An aspartate carries its negative charge on a loop just beyond an acidic helix of the target, a prophage protein from Enterobacterales. That aspartate, together with nearby leucines and a long stretch toward the C-terminus, formed the site offered to a 122-residue nanobody. All structures and binding effects described here were predicted by computer, not measured.

Target sequence: MSENNRMTNVPEFLGDLDAGVFMNKISAALNNVALGTDMNGGTGEVHLVFKFVQIDDGRLEVQHKLKMITPTKRGKKSEEDTTKTPMWVGKGGKMTLLPEDQGQLFGIDGSVDGKLKAVK

Starting nanobody: QVQLVESGGGSVQPGESLRLSCQASGRISRVYATAWYRQAPGKQRELVARISGSGYPTYGDSAWGRFTISRDNTRNTVYLQMTSLNVEDTAVYYCNGLFALPSDRSEIYDYWGRGTQVTVSS

Residues are numbered sequentially along each chain, without an antibody numbering scheme. In the starting model, the aspartate, target Asp18, formed a salt bridge with Arg30 of the binder's CDR1. Binder Arg50 paired with target Glu12 and Asp16, and binder Glu107 with target Arg59, while CDR3 lay against target Pro86, Leu97 and Leu98. Each mutant was made from, and compared with, the best design up to that point, called the baseline.

## Mutant 1: Tyr32 to Phe

The first change was phenylalanine in place of Tyr32, in CDR1, and the resulting nanobody was predicted to bind about as tightly as the baseline. The pose shifted, but phenylalanine rested on the same target residues as tyrosine: Asp18, Ala19 and Leu97. The hydroxyl therefore seemed to contribute little. Tyrosine was retained.

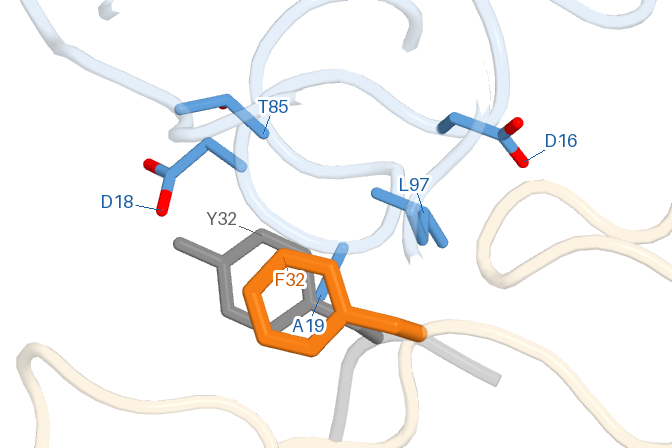
Phenylalanine (orange) in place of Tyr32 (gray), with target residues in blue, including Asp18, Ala19 and Leu97. In every panel, a dashed line is a polar contact in that particular model; a bond that most other predictions lack is treated as absent in the text.

## Mutant 2: Ser54 to Lys

Lysine in place of Ser54, in CDR2, was evaluated for its effect on binding, and the prediction was strongly unfavorable. Serine had fitted against target Gly15 and Met23, whereas the mutant could not be placed reliably on the target. A long, charged side chain may have been hard to accommodate so close to the helix backbone.

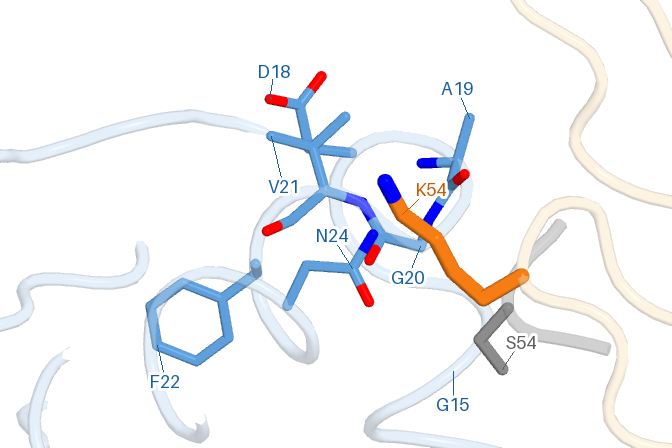
Lysine in place of Ser54, laid onto the earlier pose near target Gly15, Gly20 and Asn24.

## Mutant 3: Tyr32 to Lys

Predicted affinity for the mutant with lysine in place of Tyr32 went down sharply. No dependable model of the complex emerged. Although target Asp18 offered an opposite charge, the ring had also covered target Ala19 and Leu97, and a flexible, charged chain was probably a poor substitute on that nonpolar surface.

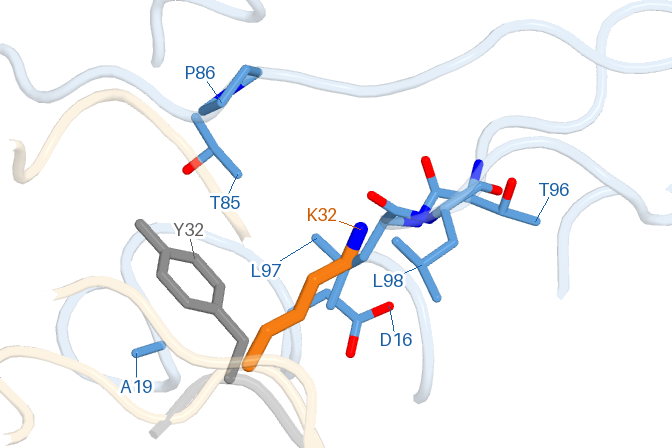
Lysine in place of Tyr32, laid onto the earlier pose near target Asp16, Ala19 and Leu97.

## Mutant 4: Tyr32 to Leu

The sequence containing leucine in place of Tyr32 bound far more loosely in the predictions, and its position on the target was uncertain. Leucine is hydrophobic, but shorter than tyrosine and branched. Since phenylalanine had been tolerated, the patch from target Asp18 to Leu97 appeared to need the shape and reach of a ring.

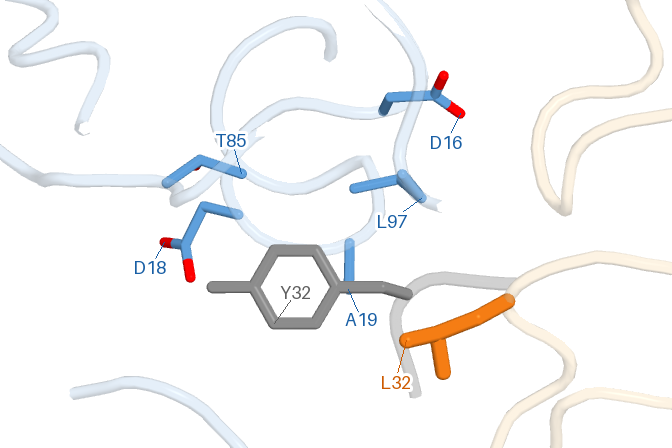
Leucine in place of Tyr32, with target Asp18, Ala19, Thr85 and Leu97.

## Mutant 5: Arg30 to Lys

Once lysine was put in place of Arg30, in CDR1, the predicted interaction was strengthened. Both residues formed a salt bridge with target Asp18 and lay against Ala19, so the contacts did not explain the gain. The pose shifted, and the slimmer lysine may have suited the new arrangement. This mutant became the baseline.

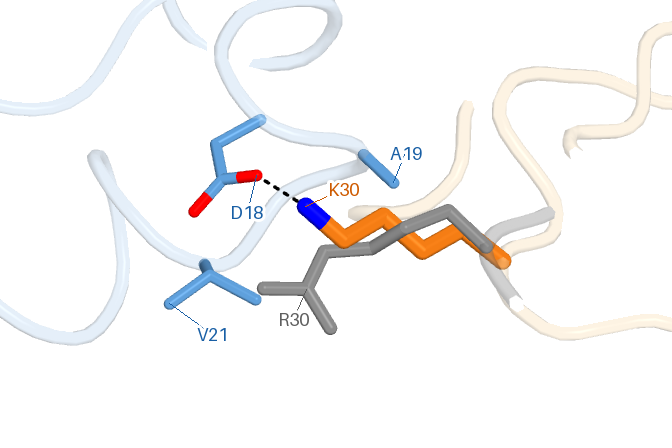
Lysine in place of Arg30, beside target Asp18, Ala19 and Val21.

## Mutant 6: Ser106 to Arg

With arginine in place of Ser106, in CDR3, computed affinity held about steady. The pose moved, but arginine, like serine, only grazed target Pro86. A position at the rim can often accept a large side chain by leaving it in solvent. The change was not kept.

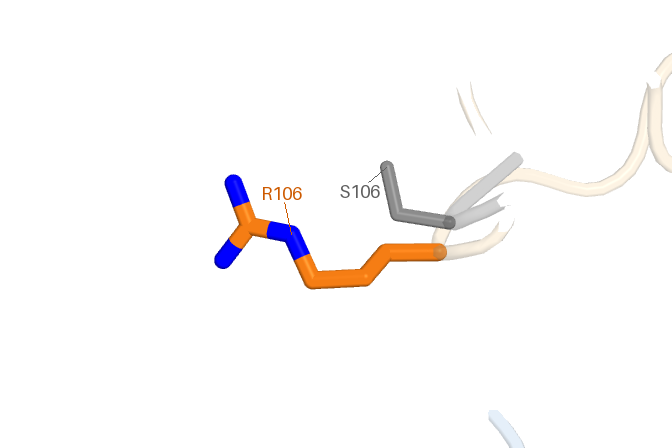
Arginine in place of Ser106, with no target residue near enough to be drawn.

## Mutant 7: Ser52 to His

Next came histidine in place of Ser52, in CDR2, and the result was a tighter predicted binder than the baseline. Serine had hardly reached target Gly15 and Asp16. Histidine lay against Glu12 and Asp16 and formed a hydrogen bond with the latter. As the pose shifted, binder Ser54 gained a backbone-to-backbone hydrogen bond with target Gly15, while binder Arg50 lost both its salt bridges.

An imidazole offers a packing surface and a hydrogen-bond donor together, and this closer fit to the acidic helix apparently outweighed the lost ion pairs. His52 joined Lys30 in the baseline.

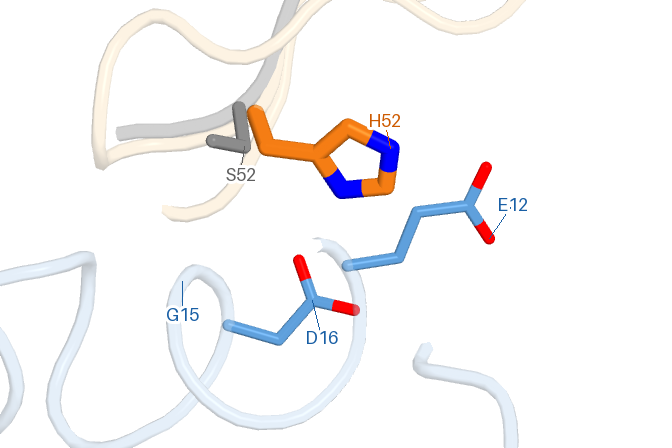
Histidine in place of Ser52, with target Glu12, Gly15 and Asp16.

## Mutant 8: Ser54 to Tyr

Tyrosine in place of Ser54 was assessed, and the predicted effect on binding was unfavorable. The ring lay on target Gly15 and Met23, but the backbone hydrogen bond to Gly15 disappeared, as did a hydrogen bond from binder Thr58 to target Glu12. As with lysine, added bulk probably hindered the close approach of CDR2. Serine stayed.

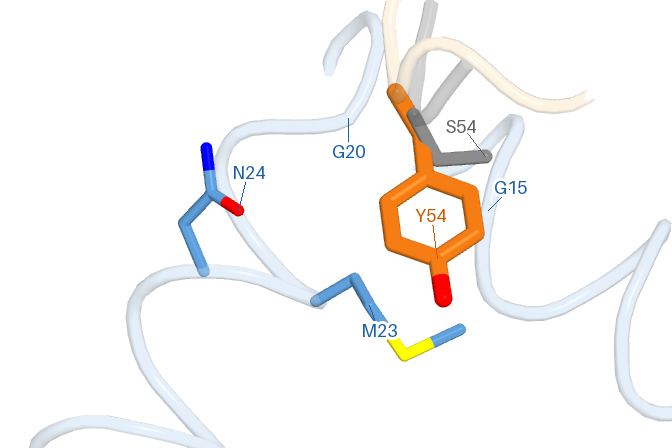
Tyrosine in place of Ser54, with target Gly15, Gly20, Met23 and Asn24.

## Mutant 9: Ser54 to Asp

Predicted affinity with aspartate in place of Ser54 fell steeply. Where serine had nestled against target Gly15, the mutant gave no trustworthy binding geometry. A carboxylate near an already acidic helix could be repelled, but lysine had fared badly too. Taken together, the three substitutions suggested a need for a small, uncharged residue.

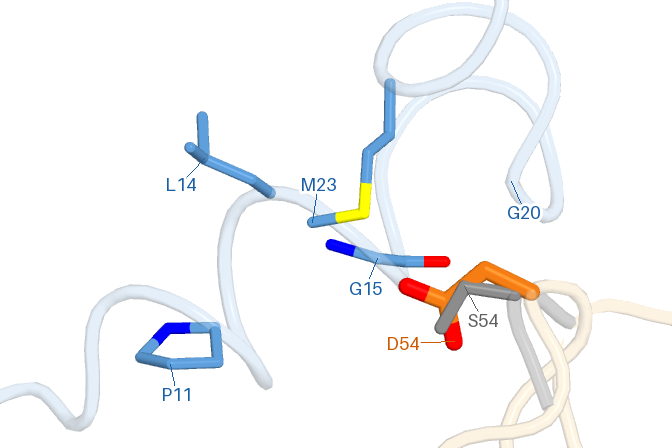
Aspartate in place of Ser54, laid onto the earlier pose near target Pro11, Gly15 and Met23.

## Mutant 10: Tyr56 to Arg

The sequence containing arginine in place of Tyr56, in CDR2, was predicted to bind with essentially unchanged tightness. Tyrosine had covered target Pro11 and Glu12; arginine left Pro11 but lay along Glu12 and formed a salt bridge with it. In the shifted pose, binder Lys30 gained packing against target Asp18. However, binder His52 lost its packing on Glu12, and the hydrogen bonds from binder Ser54 and Thr58 were lost. Gains and losses seemed to cancel, and tyrosine remained.

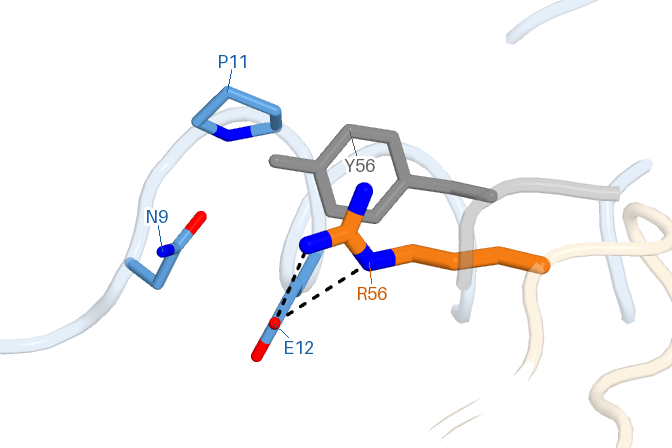
Arginine in place of Tyr56, with target Asn9, Pro11 and Glu12.

## Mutant 11: Gly53 to Asn

Once asparagine stood in place of Gly53, in CDR2, the modelled interaction was severely undermined. Glycine had only brushed target Gly15, Ala19 and Gly20, yet the mutant had no well-defined pose. There may have been no room for a side chain, or the loop may have relied on glycine's backbone flexibility.

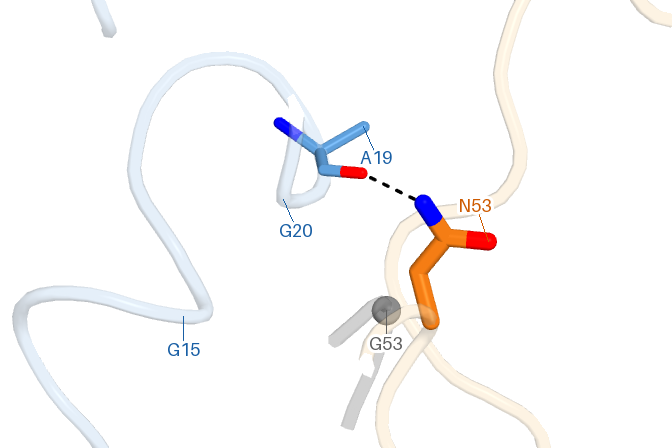
Asparagine in place of Gly53, facing target Gly15, Ala19 and Gly20.

## Mutant 12: Tyr32 to Leu

When leucine was put in place of Tyr32 again, now alongside Lys30 and His52, expected affinity fell far below the baseline. Tyrosine still spanned target Asp18, Ala19 and Leu97, and leucine again yielded no convincing complex. The apparent preference for a ring had persisted through both neighboring changes.

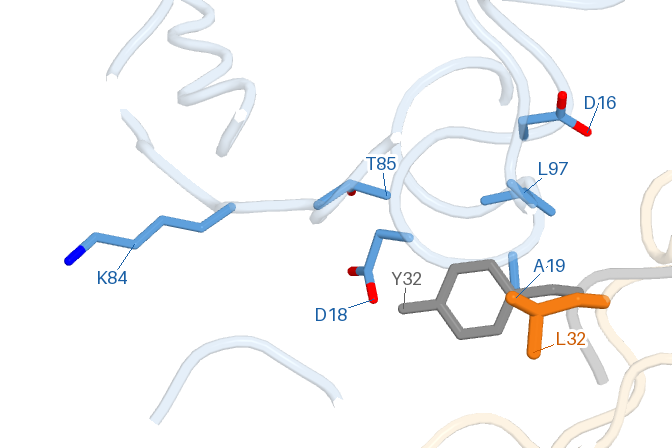
Leucine in place of Tyr32, with target Asp16, Asp18, Ala19 and Leu97.

## Mutant 13: Tyr56 to His

The change under test was histidine in place of Tyr56, and it produced a looser predicted binder than the baseline. The smaller ring lost target Pro11 and scarcely met Glu12. Binder Ser54 also lost its backbone hydrogen bond, and framework Arg45 its contact with target Phe106. Tyrosine and arginine may both have had a reach that histidine lacked. The change was dropped.

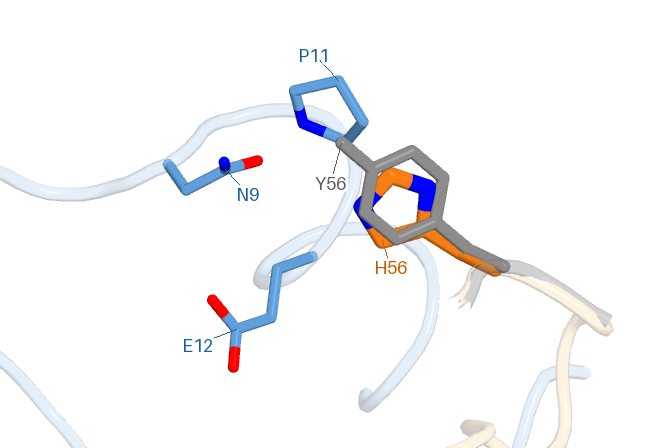
Histidine in place of Tyr56, with target Asn9, Pro11 and Glu12.

## Mutant 14: Asp110 to Phe

Phenylalanine in place of Asp110, in CDR3, was evaluated, and the predicted effect was favorable. Aspartate had rested on target Leu98 and Leu116, nonpolar partners ill suited to a carboxylate. Phenylalanine left Leu98 and settled against target Leu105 and the stretch from Val112 to Leu116, making a backbone-to-backbone hydrogen bond with Gly114.

The pose shifted, bringing binder Tyr37 onto target Phe106, binder Tyr111 onto target Asp113, and binder Arg45 into a hydrogen bond with target Ser111. In CDR2, Ser54 and Thr58 lost their hydrogen bonds and Tyr56 left target Pro11. The broader, more hydrophobic contact probably more than repaid those losses. Phe110 entered the baseline.

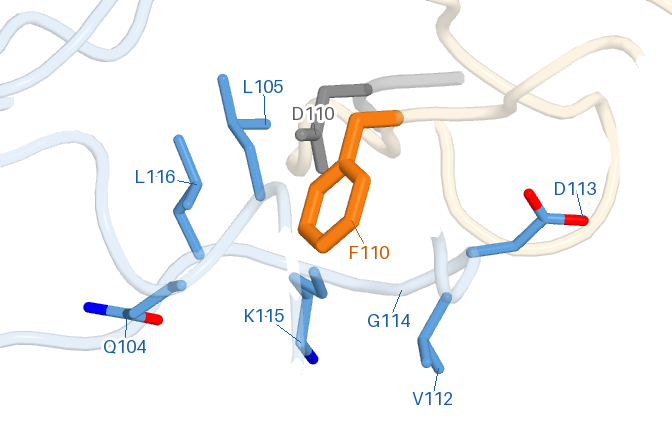
Phenylalanine in place of Asp110, with target Leu105 and Val112 through Leu116.

## Mutant 15: Pro57 to Ile

Predicted affinity for the mutant with isoleucine in place of Pro57, in CDR2, went up. Neither residue made lasting contact with the target. Elsewhere, binder Tyr56 gained a hydrogen bond to target Asn9 and binder Lys30 packed against target Asp18, while binder Arg45 lost its bond to target Ser111. The benefit was presumably indirect, perhaps because removing proline let the loop settle differently. Ile57 was carried forward.

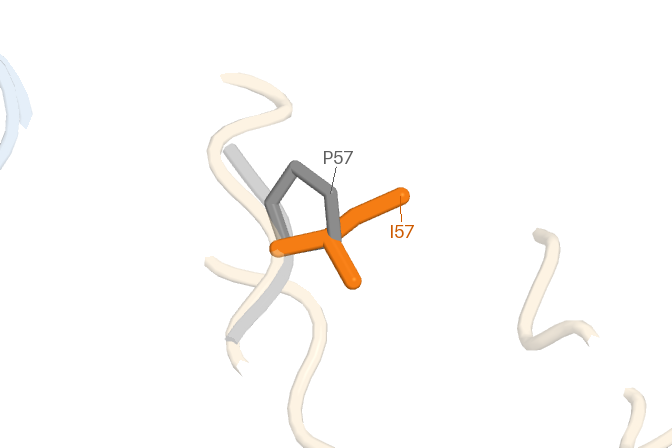
Isoleucine in place of Pro57, with no target residue close enough to be shown.

## Mutant 16: Ser106 to Arg

The sequence containing arginine in place of Ser106, tested on this newer baseline, bound about as tightly in the model. Serine had only skimmed target Pro86. This time arginine formed a salt bridge with target Glu61, but also approached the like charge of target Lys84. Attraction and repulsion may have offset each other at this peripheral position. Serine was retained.

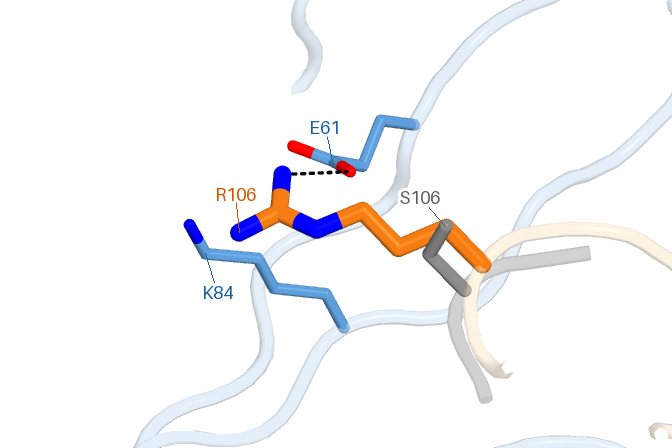
Arginine in place of Ser106, near target Glu61 and Lys84.

## Mutant 17: Tyr32 to Gln

Once glutamine was introduced in place of Tyr32, the predicted interaction was weakened. Glutamine kept contact with target Ala19 and Leu97 and formed a hydrogen bond to the backbone of Asp16, but gave up tyrosine's packing on Asp18 and Thr85. The new polar bond apparently could not replace the breadth of a ring, and tyrosine stayed.

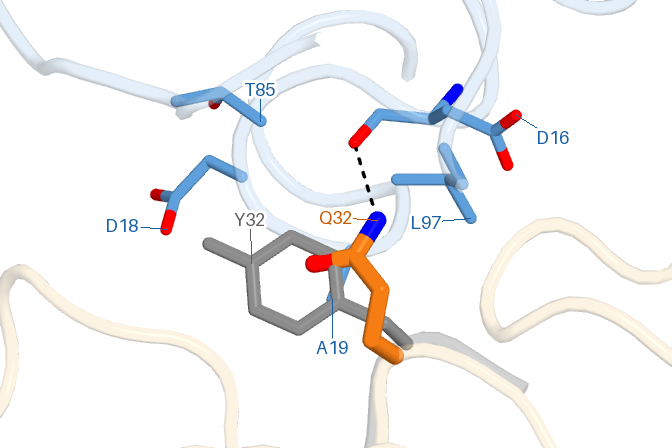
Glutamine in place of Tyr32, with target Asp16, Asp18, Ala19, Thr85 and Leu97.

## What the predictions favored

The best design was mutant 15, carrying Lys30, His52, Ile57 and Phe110. It was predicted to bind far better than the starting nanobody, with a confidently modelled interface.

Final nanobody: QVQLVESGGGSVQPGESLRLSCQASGRISKVYATAWYRQAPGKQRELVARIHGSGYITYGDSAWGRFTISRDNTRNTVYLQMTSLNVEDTAVYYCNGLFALPSDRSEIYFYWGRGTQVTVSS

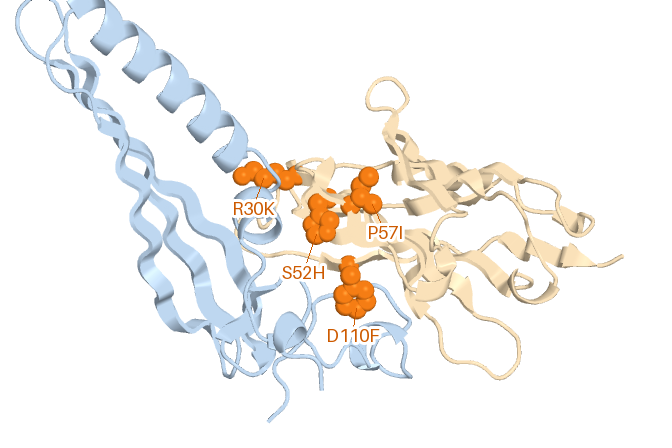
The final complex, with the target pale blue, the binder pale orange and the changed side chains as orange spheres.

Around the target's acidic helix and loop, the predictions favored lysine at binder position 30 to pair with Asp18, histidine at 52 to meet Glu12 and Asp16, and an aromatic ring at 32 across Ala19 and Leu97. Binder position 56 did best with the reach of tyrosine or arginine, and isoleucine was preferred to proline beside it.

Toward the target's C-terminus, they favored phenylalanine at binder position 110, against Leu105 and Leu116. In the final model, framework Tyr37, Arg45 and Trp112 surrounded target Phe106, binder Leu98 met target Leu97 and Leu98, and binder Glu107 paired with target Arg59, although none of these binder positions was varied.

The predictions argued against nonaromatic residues at binder position 32, bulk or charge at 54, asparagine for Gly53, histidine at 56 and a carboxylate at 110. Extra salt bridges from positions 56 and 106 brought no net predicted gain. Overall, they favored rings on the target's nonpolar patches and small residues where CDR2 passed closest to its backbone.